Designing a minibinder for carbon monoxide dehydrogenase

A surface that mixes oily side chains with arginines and lysines poses a double problem: a binder must shield the nonpolar groups from water without burying charges that lack partners. The target here, a sequence from the carbon monoxide dehydrogenase of Acidobacteriota, offers such a surface. All structures are computer models, and every outcome is a prediction drawn from them rather than a measurement.

Target sequence: MRFQAPPSSSRRASTRTLTSTPLPTIAGISPRSTQRAHSRPQSRELREHCGEQYVKVSGTYTLPVAPERAYQILQDPAVLAQAMPGCESLEKIGPDEYRMKMKVILAGLSGAFEGKVRITDQVSPSSFRLIVEGSGRVGFLKGDGLLKLSPRDDNTEVSYEGDAQVGGTMAAVGQRLIDGTAKMMIKKFFDKLAALAR

Starting binder, 90 residues: MFRVNLAGMSLDEKISYLERLIDEIRRLEEDDEDAEEFDELEIEGNFDKNIDDIFPLFIEREDDEDFESFREDVIGTLEDLIAVLEARLQ

Structure prediction before any mutation:
Amino acid sequence: MRFQAPPSSSRRASTRTLTSTPLPTIAGISPRSTQRAHSRPQSRELREHCGEQYVKVSGTYTLPVAPERAYQILQDPAVLAQAMPGCESLEKIGPDEYRMKMKVILAGLSGAFEGKVRITDQVSPSSFRLIVEGSGRVGFLKGDGLLKLSPRDDNTEVSYEGDAQVGGTMAAVGQRLIDGTAKMMIKKFFDKLAALAR
Amino acid sequence: MFRVNLAGMSLDEKISYLERLIDEIRRLEEDDEDAEEFDELEIEGNFDKNIDDIFPLFIEREDDEDFESFREDVIGTLEDLIAVLEARLQ
């Protein structure tokens, strides 16, 4: 690690001091109630419209198993449930369709999230598509991802490309944080898959 | 890679650490030794519900992204994270 791990916060109390100057009242003009997003005069329509974000992710990951094994692991709900951050259950409800329950932690938001995962366009052992949708108190998500598997020596290169629509409280944290969180969730997923594949 | 772990820090400590990190990144020049490893940033935290971090974040430089664009993206993301953490202090 090149930059200091972790700088002691005691060395940097100065930034807390910079924020010690009185800030403008939270809405600029504030009766107390304007601190809440739902106070006047903003229309509810405008707030809800600004609460949606689109996430686009792509990348590759090399799994330490052959393509046939990688394909099996990526289709196995028991393995997926262990690898997905926050996943509590992945229950088969039909052919290539699963009910997903998970706990989401985003921006300190924590809550139950329930949805469905559908696998389509399977070409074993080389490709398939995931369709995901779900919702909870933290918001909603609708996503579509394409995964392609290629041999890489004795291993498998997984290429992924996906799009998702995120709404509600999750979207309010902003595009950059949603993008970064999505990428980290994908990274943790594959890191765990690789560990389980051994 | 730049790896940041915010676990165990209070909200105030997380904010202060991130502000320092932004300052360091702003001073980073493309020809600095540390800049060669400035191609990925990973932020992790504590998943404990009482001191829970906001989000694990991963930001990586695209193959065709120049150093200045990547630096601005990272700084913008860290500033957005600080804003969310500051909102939680209220």

Residues belong to the binder unless identified as the target's. The binder's third strand and third helix begin against a target helix running through Arg176 to Lys188. Each trial is compared with the reference, the best design so far, which is initially the starting binder.

What is the expected effect of D12E, I15L and L57I together? Asp12 and Ile15 have no lasting target contacts, while Leu57, in the third strand, rests on the target's Leu177, Gly180 and Thr181. Binding is expected to diminish. Of those partners Ile57 keeps only Gly180, and Phe55 loses the target's Thr181. Branching nearer the backbone may fit this helix less well, although the three mutations cannot be separated.

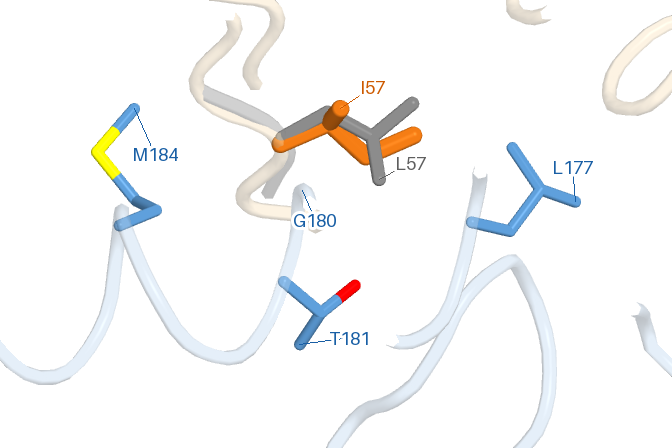
L57I beside target Leu177, Gly180, Thr181 and Met184, with the old side chain gray, the new one orange and target residues blue. These views use one predicted model apiece and draw its polar contacts as dashes; the text goes by what most predictions agree on, which may be fewer bonds.

Does E37L sacrifice predicted binding strength? Glu37, in the second helix, has no regular partner on the target. Yes, the predicted loss is large. The variant cannot be placed reliably on the target, and the contacts do not explain why.

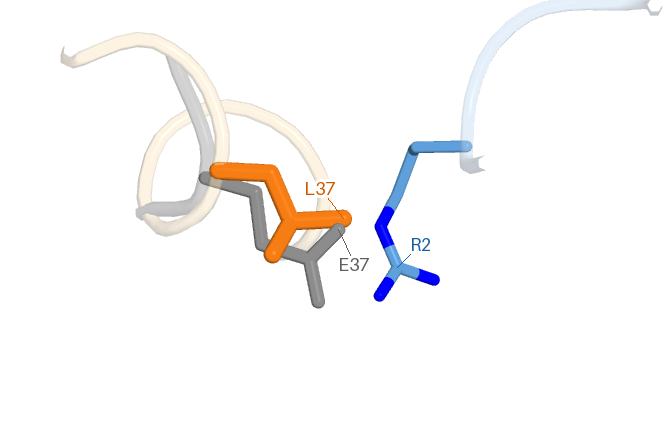
E37L overlaid on the earlier design's pose, near target Arg2.

Is the I54N variant predicted to bind more strongly or more weakly than the reference? Ile54 lies in a loop and just brushes the target's Ile105 and Gly108. More weakly, in the model. The binder moves, Asn54 meets the target's Ile105, and Arg88 gains a hydrogen bond to the backbone of target Gly108. A polar amide may be a poor match for this nonpolar patch.

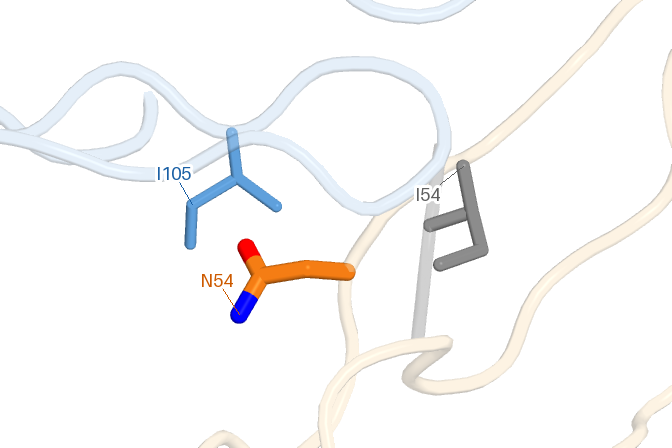
I54N beside target Ile105.

Are F2W, Y17F and D52N likely to strengthen binding? Phe2, in the first strand, leans on the target's Phe3, Tyr17 in the first helix grazes it, and Asp52 has no stable contact. No, they are predicted to be neutral. In a different binding arrangement, Trp2 meets the target's Arg16 and Leu18, and Phe17 its Leu18, Thr19 and Leu23. The new contacts may simply substitute for the old.

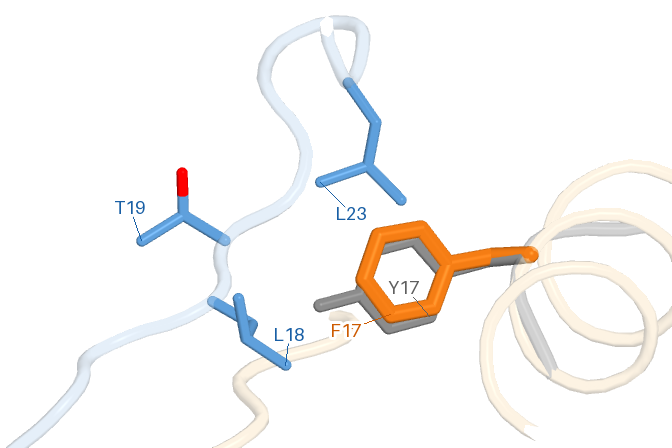
Y17F beside target Leu18, Thr19 and Leu23.

Hypothetically, would V4M help or hinder the binder's predicted hold on the target? Val4, in the first strand, sits against the target's Phe3. Neither, the prediction says. Met4 finds no lasting partner, but Glu24 takes up contact with target Phe3, perhaps offsetting the loss.

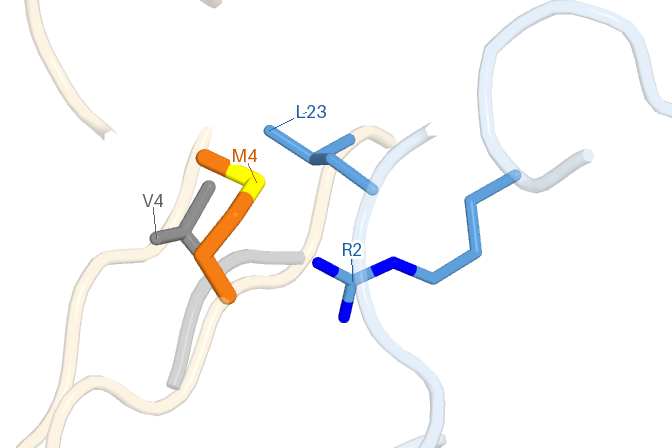
V4M with target Arg2 and Leu23.

What is F2W alone expected to do to binding? Phe2 rests against the target's Phe3 in the reference. It is expected to have little effect. The binder sits differently and Trp2 holds no consistent contact, suggesting that the original aromatic pairing is dispensable.

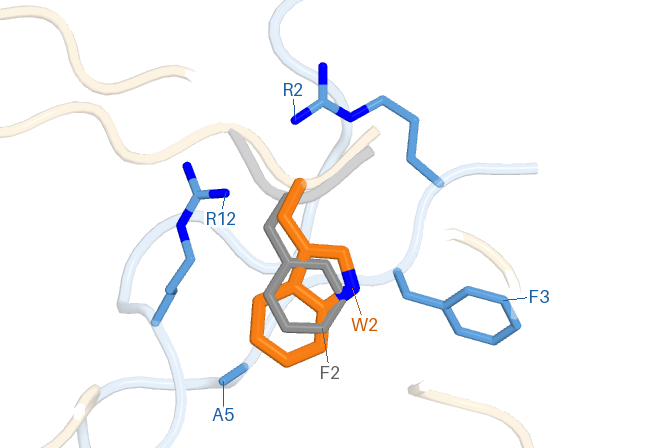
F2W with target Arg2, Phe3, Ala5 and Arg12.

Do E19D, T77I and D80E cost predicted binding strength? Glu19 is free of the target. In the third helix, Thr77 touches the target's Arg176, while Asp80 forms a salt bridge with that arginine and contacts target Leu177. Yes, predicted strength falls sharply, and no dependable complex emerges. Glutamate keeps the charge but adds length, which could misalign the salt bridge, though the other mutations may also contribute.

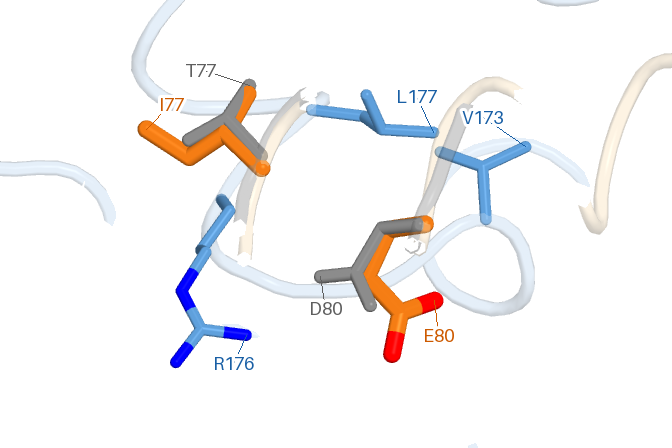
T77I and D80E overlaid on the earlier design's pose, with target Val173, Arg176 and Leu177.

Is the F58L variant a stronger or weaker binder in the model? Phe58, in the third strand, makes a backbone hydrogen bond with the target's Gly180 and lies against its Lys183, Met184 and Lys187. It is predicted to be stronger, and becomes the reference. Leu58 keeps all those contacts as the binder resettles. Val84 gains the target's Val173, while Phe55 loses target Leu106 and Leu177, and Glu44 loses target Met184. The smaller leucine may nestle more easily among the long methionine and lysine side chains.

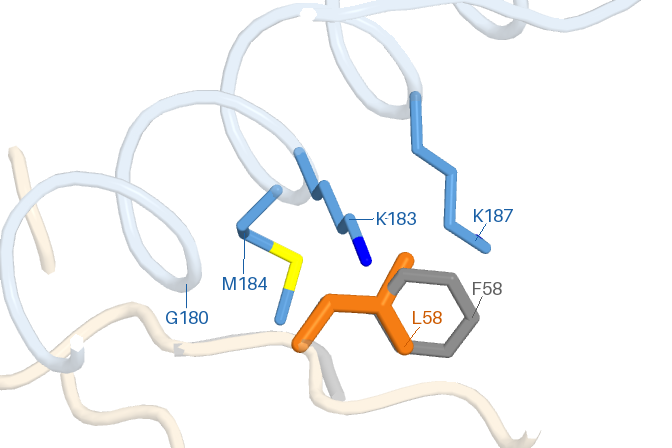
F58L with target Gly180, Lys183, Met184 and Lys187.

Are F2W, E37L and L57I together likely to strengthen binding? Phe2 and Glu37 lack persistent contacts in this reference, and Leu57 covers the target's Leu177, Gly180 and Thr181. No, the predicted effect is neutral. Ile57 again keeps only target Gly180. However, Trp2 and Leu37 reach the target around Arg16, and Met1 and Arg3 form backbone hydrogen bonds there. These gains may offset the thinner contact at position 57, and the penalty for E37L evidently depends on context.

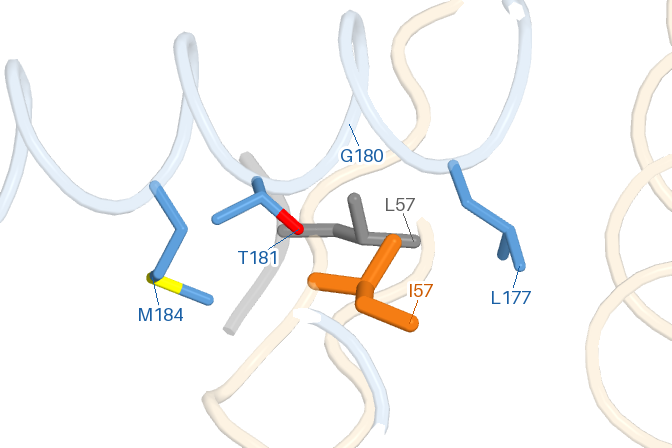
L57I with target Leu177, Gly180, Thr181 and Met184.

Would G76Q leave this design a worse predicted binder or a better one? Gly76, in the third helix, hydrogen-bonds through its backbone to the target's Arg176. Neither better nor worse, by prediction. Gln76 lies against that arginine instead, apparently trading one interaction for another of similar worth.

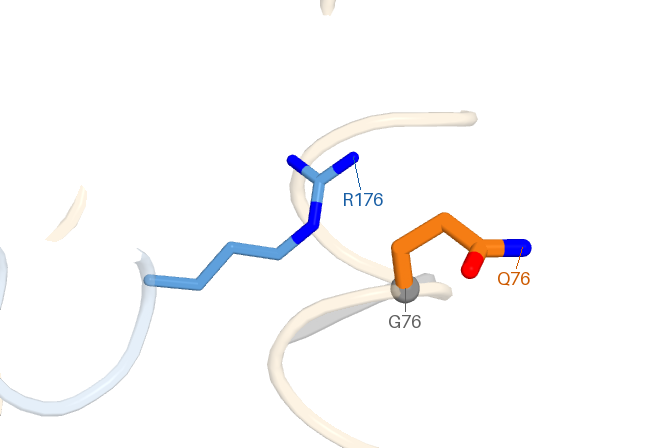
G76Q beside target Arg176.

What is the expected effect of E42D, I54Q and D80S? Glu42, in the second strand, touches the target's Met184 and pairs with its Lys187. Ile54 skims target Ala107 and Gly108, and Asp80 bridges to target Arg176. Binding is expected to diminish greatly, and the model settles on no trustworthy arrangement. Shortening one acid and removing another could disrupt both salt bridges, while position 54 again turns polar.

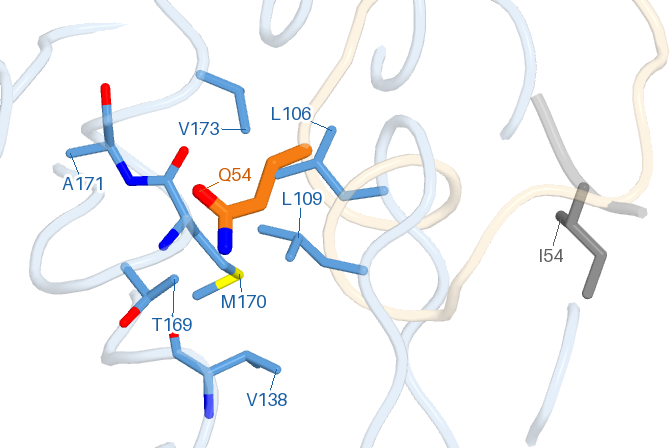
I54Q overlaid on the earlier design's pose, with target residues including Leu106, Leu109 and Val173.

Do E42Q, I54A and L57F sacrifice predicted strength? Glu42 pairs with the target's Lys187, Ile54 lightly meets its Ala107 and Gly108, and Leu57 sits over its Leu177, Gly180 and Thr181. Yes, the predicted cost is large, with the binder's placement left uncertain. Glutamine cannot form a salt bridge, alanine offers little nonpolar surface, and phenylalanine may crowd the helix. Any of these could be responsible.

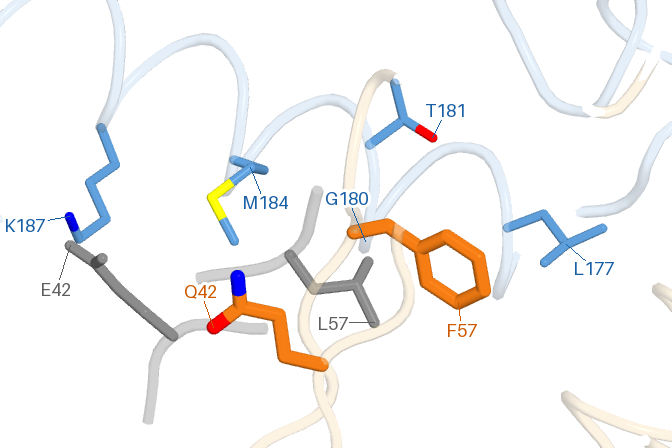
L57F and E42Q with target Leu177, Gly180, Thr181, Met184 and Lys187.

Is the variant with F2L, G8E and E40K predicted to be stronger or weaker? None of the original residues, in the first two strands and a loop, holds on to the target. Neither, it is predicted to be about on par. The binder adopts another orientation, with Leu2 grazing the target's Pro24 and Ile26. Glu8 and Lys40 remain unengaged, which may explain why the charge changes matter little.

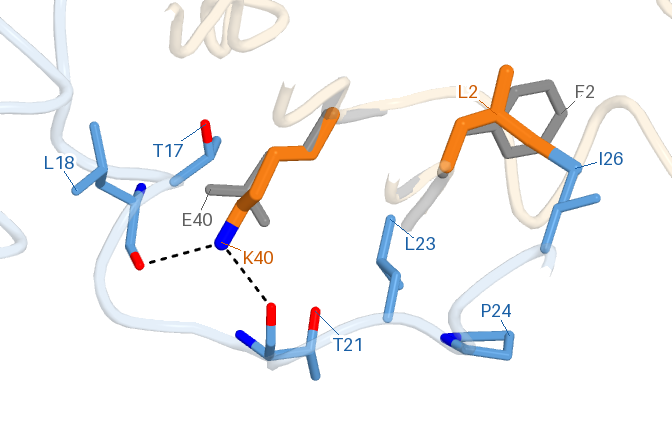
F2L and E40K with target residues including Leu18, Leu23, Pro24 and Ile26.

Are E19A, F55L and L81I likely to strengthen binding? Glu19 has no partner, loop residue Phe55 now only brushes the target's Ala107, and Leu81 in the third helix just reaches its Leu177. No, they are predicted to weaken it. Yet Leu55 meets the target's Leu106, Ala107 and Thr181, Ile81 sits more fully against its Leu177, and Val84 swaps target Val173 for Ala107. These contacts do not account for the decline.

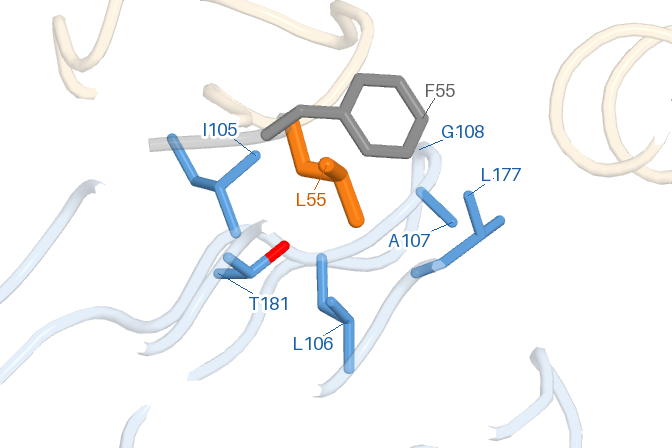
F55L with target Ile105 through Gly108, Leu177 and Thr181.

Hypothetically, would a design carrying R3K, D73Y and G76A be worse or better at gripping the target in the model? Arg3, in the first strand, has no lasting contact, Asp73 in the third helix grazes the target's Arg176, and the Gly76 backbone hydrogen-bonds to that arginine. Better, the model predicts, so this variant becomes the reference. Lys3 touches the target's Thr15 and makes a backbone hydrogen bond with its Arg16. Tyr73 and Ala76 both rest against target Arg176, although Glu62 loses its salt bridge to target Lys183. An aromatic ring can suit arginine's flat charged group, and alanine favors a helix, but no mutation can be credited alone.

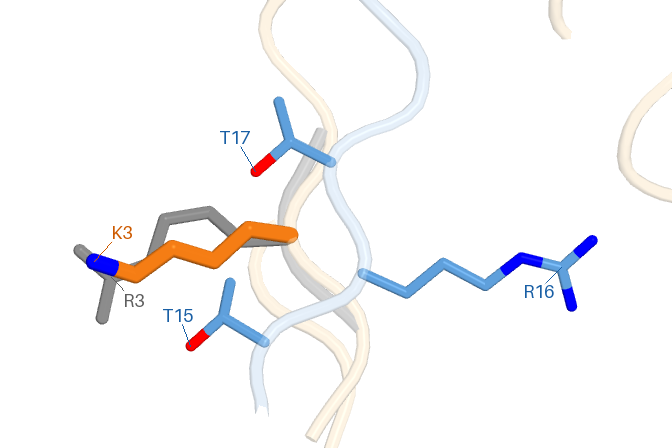
R3K with target Thr15, Arg16 and Thr17.

What should R20D, F55S and R61W do to predicted binding? Arg20, in the first helix, skims the target's Leu23, Phe55 now lies against its Leu106, Ala107 and Thr181, and Arg61 is unengaged. Essentially no effect is expected. Ser55 touches the target's Ile105 and Leu106 and hydrogen-bonds to the backbone of its Ala107, while Glu62 regains target Lys183. These polar interactions may compensate for the missing ring. Asp20 and Trp61 find no partners.

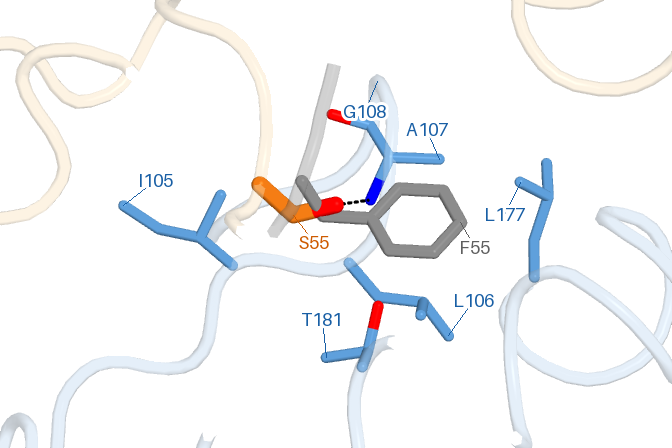
F55S with target Ile105 through Gly108, Leu177 and Thr181.

Do F55H, P56K and D80N give up predicted strength? Phe55 contacts the target's Leu106, Ala107 and Thr181. Pro56 covers target Met184 and Met185, with a backbone hydrogen bond to target Thr181, and Asp80 pairs with target Arg176. Yes, a great deal is lost in the prediction, and no reliable binding geometry remains. Asparagine removes the salt bridge's negative charge, and lysine puts a positive one near the methionines. Either could hurt, as could the histidine.

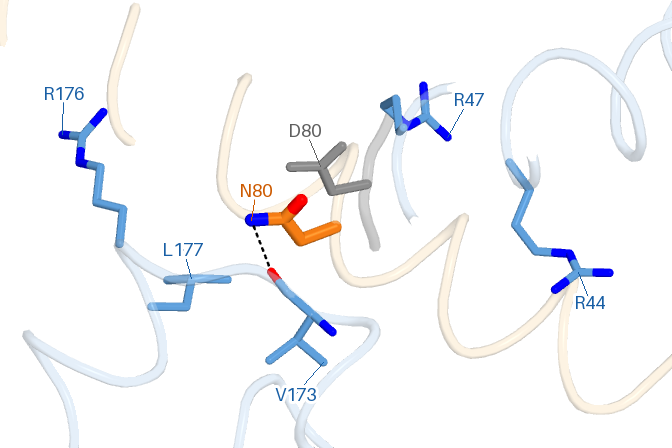
D80N with target Arg44, Arg47, Val173, Arg176 and Leu177.

Is the variant with D39E, F55V and D80E a stronger or weaker predicted binder? Asp39 is an unengaged loop residue, Phe55 meets the target's Leu106, Ala107 and Thr181, and Asp80 contacts its Arg176 and Leu177. It is predicted to be much weaker. The binder sits differently, with Val55 touching the target's Val104 and bonding backbone to backbone with its Ile105. Glu80 lands by target Ala107, away from the arginine, and Glu39 stays free. The lost salt bridge is a plausible but unisolated cause.

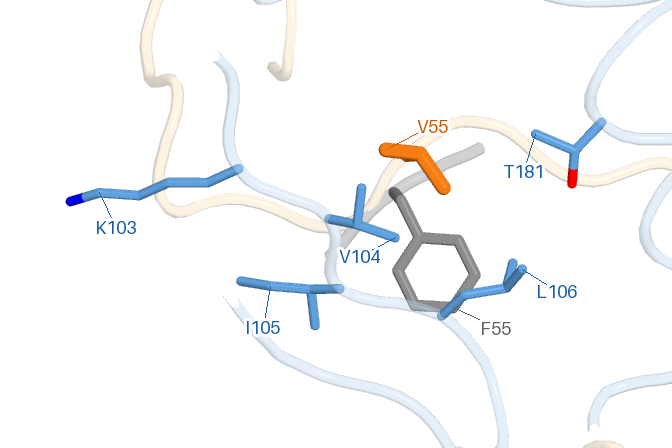
F55V with target Lys103 through Leu106 and Thr181.

The best design overall carries F58L together with R3K, D73Y and G76A. It is predicted to bind far better than the starting binder, and its interface is modelled with confidence.

Final binder: MFKVNLAGMSLDEKISYLERLIDEIRRLEEDDEDAEEFDELEIEGNFDKNIDDIFPLLIEREDDEDFESFREYVIATLEDLIAVLEARLQ

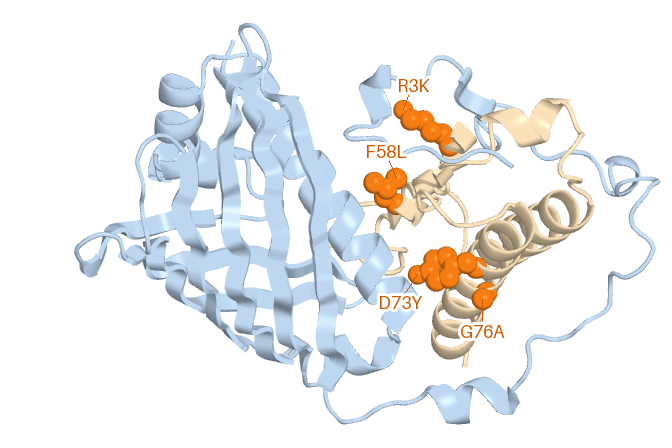
The final complex, with the target pale blue, the binder pale orange and the side chains that differ from the start as orange spheres.

The predictions favor a compact nonpolar center against the target's helix: Pro56 by its Met184 and Met185, Leu57 across its Leu177, Gly180 and Thr181, and leucine rather than phenylalanine at position 58. Acids flank this center, with Glu42 pairing with the target's Lys187, Glu44 with its Lys188, and Asp80 with its Arg176. Tyr73, Ala76 and Thr77 also surround that arginine, while Lys3 joins the target's strand at Arg16 through its backbone.

The models argue against a polar residue at position 54 and give no reason to replace Leu57. Every variant that changes Glu42 or Asp80 fares far worse in prediction, although always alongside other mutations, so both are best kept. Positions 2 and 4 appear tolerant, and position 55 can take serine in at least one combination. Above all, the predictions favor preserving the salt bridges and close fit along the target's helix over merely adding contacts.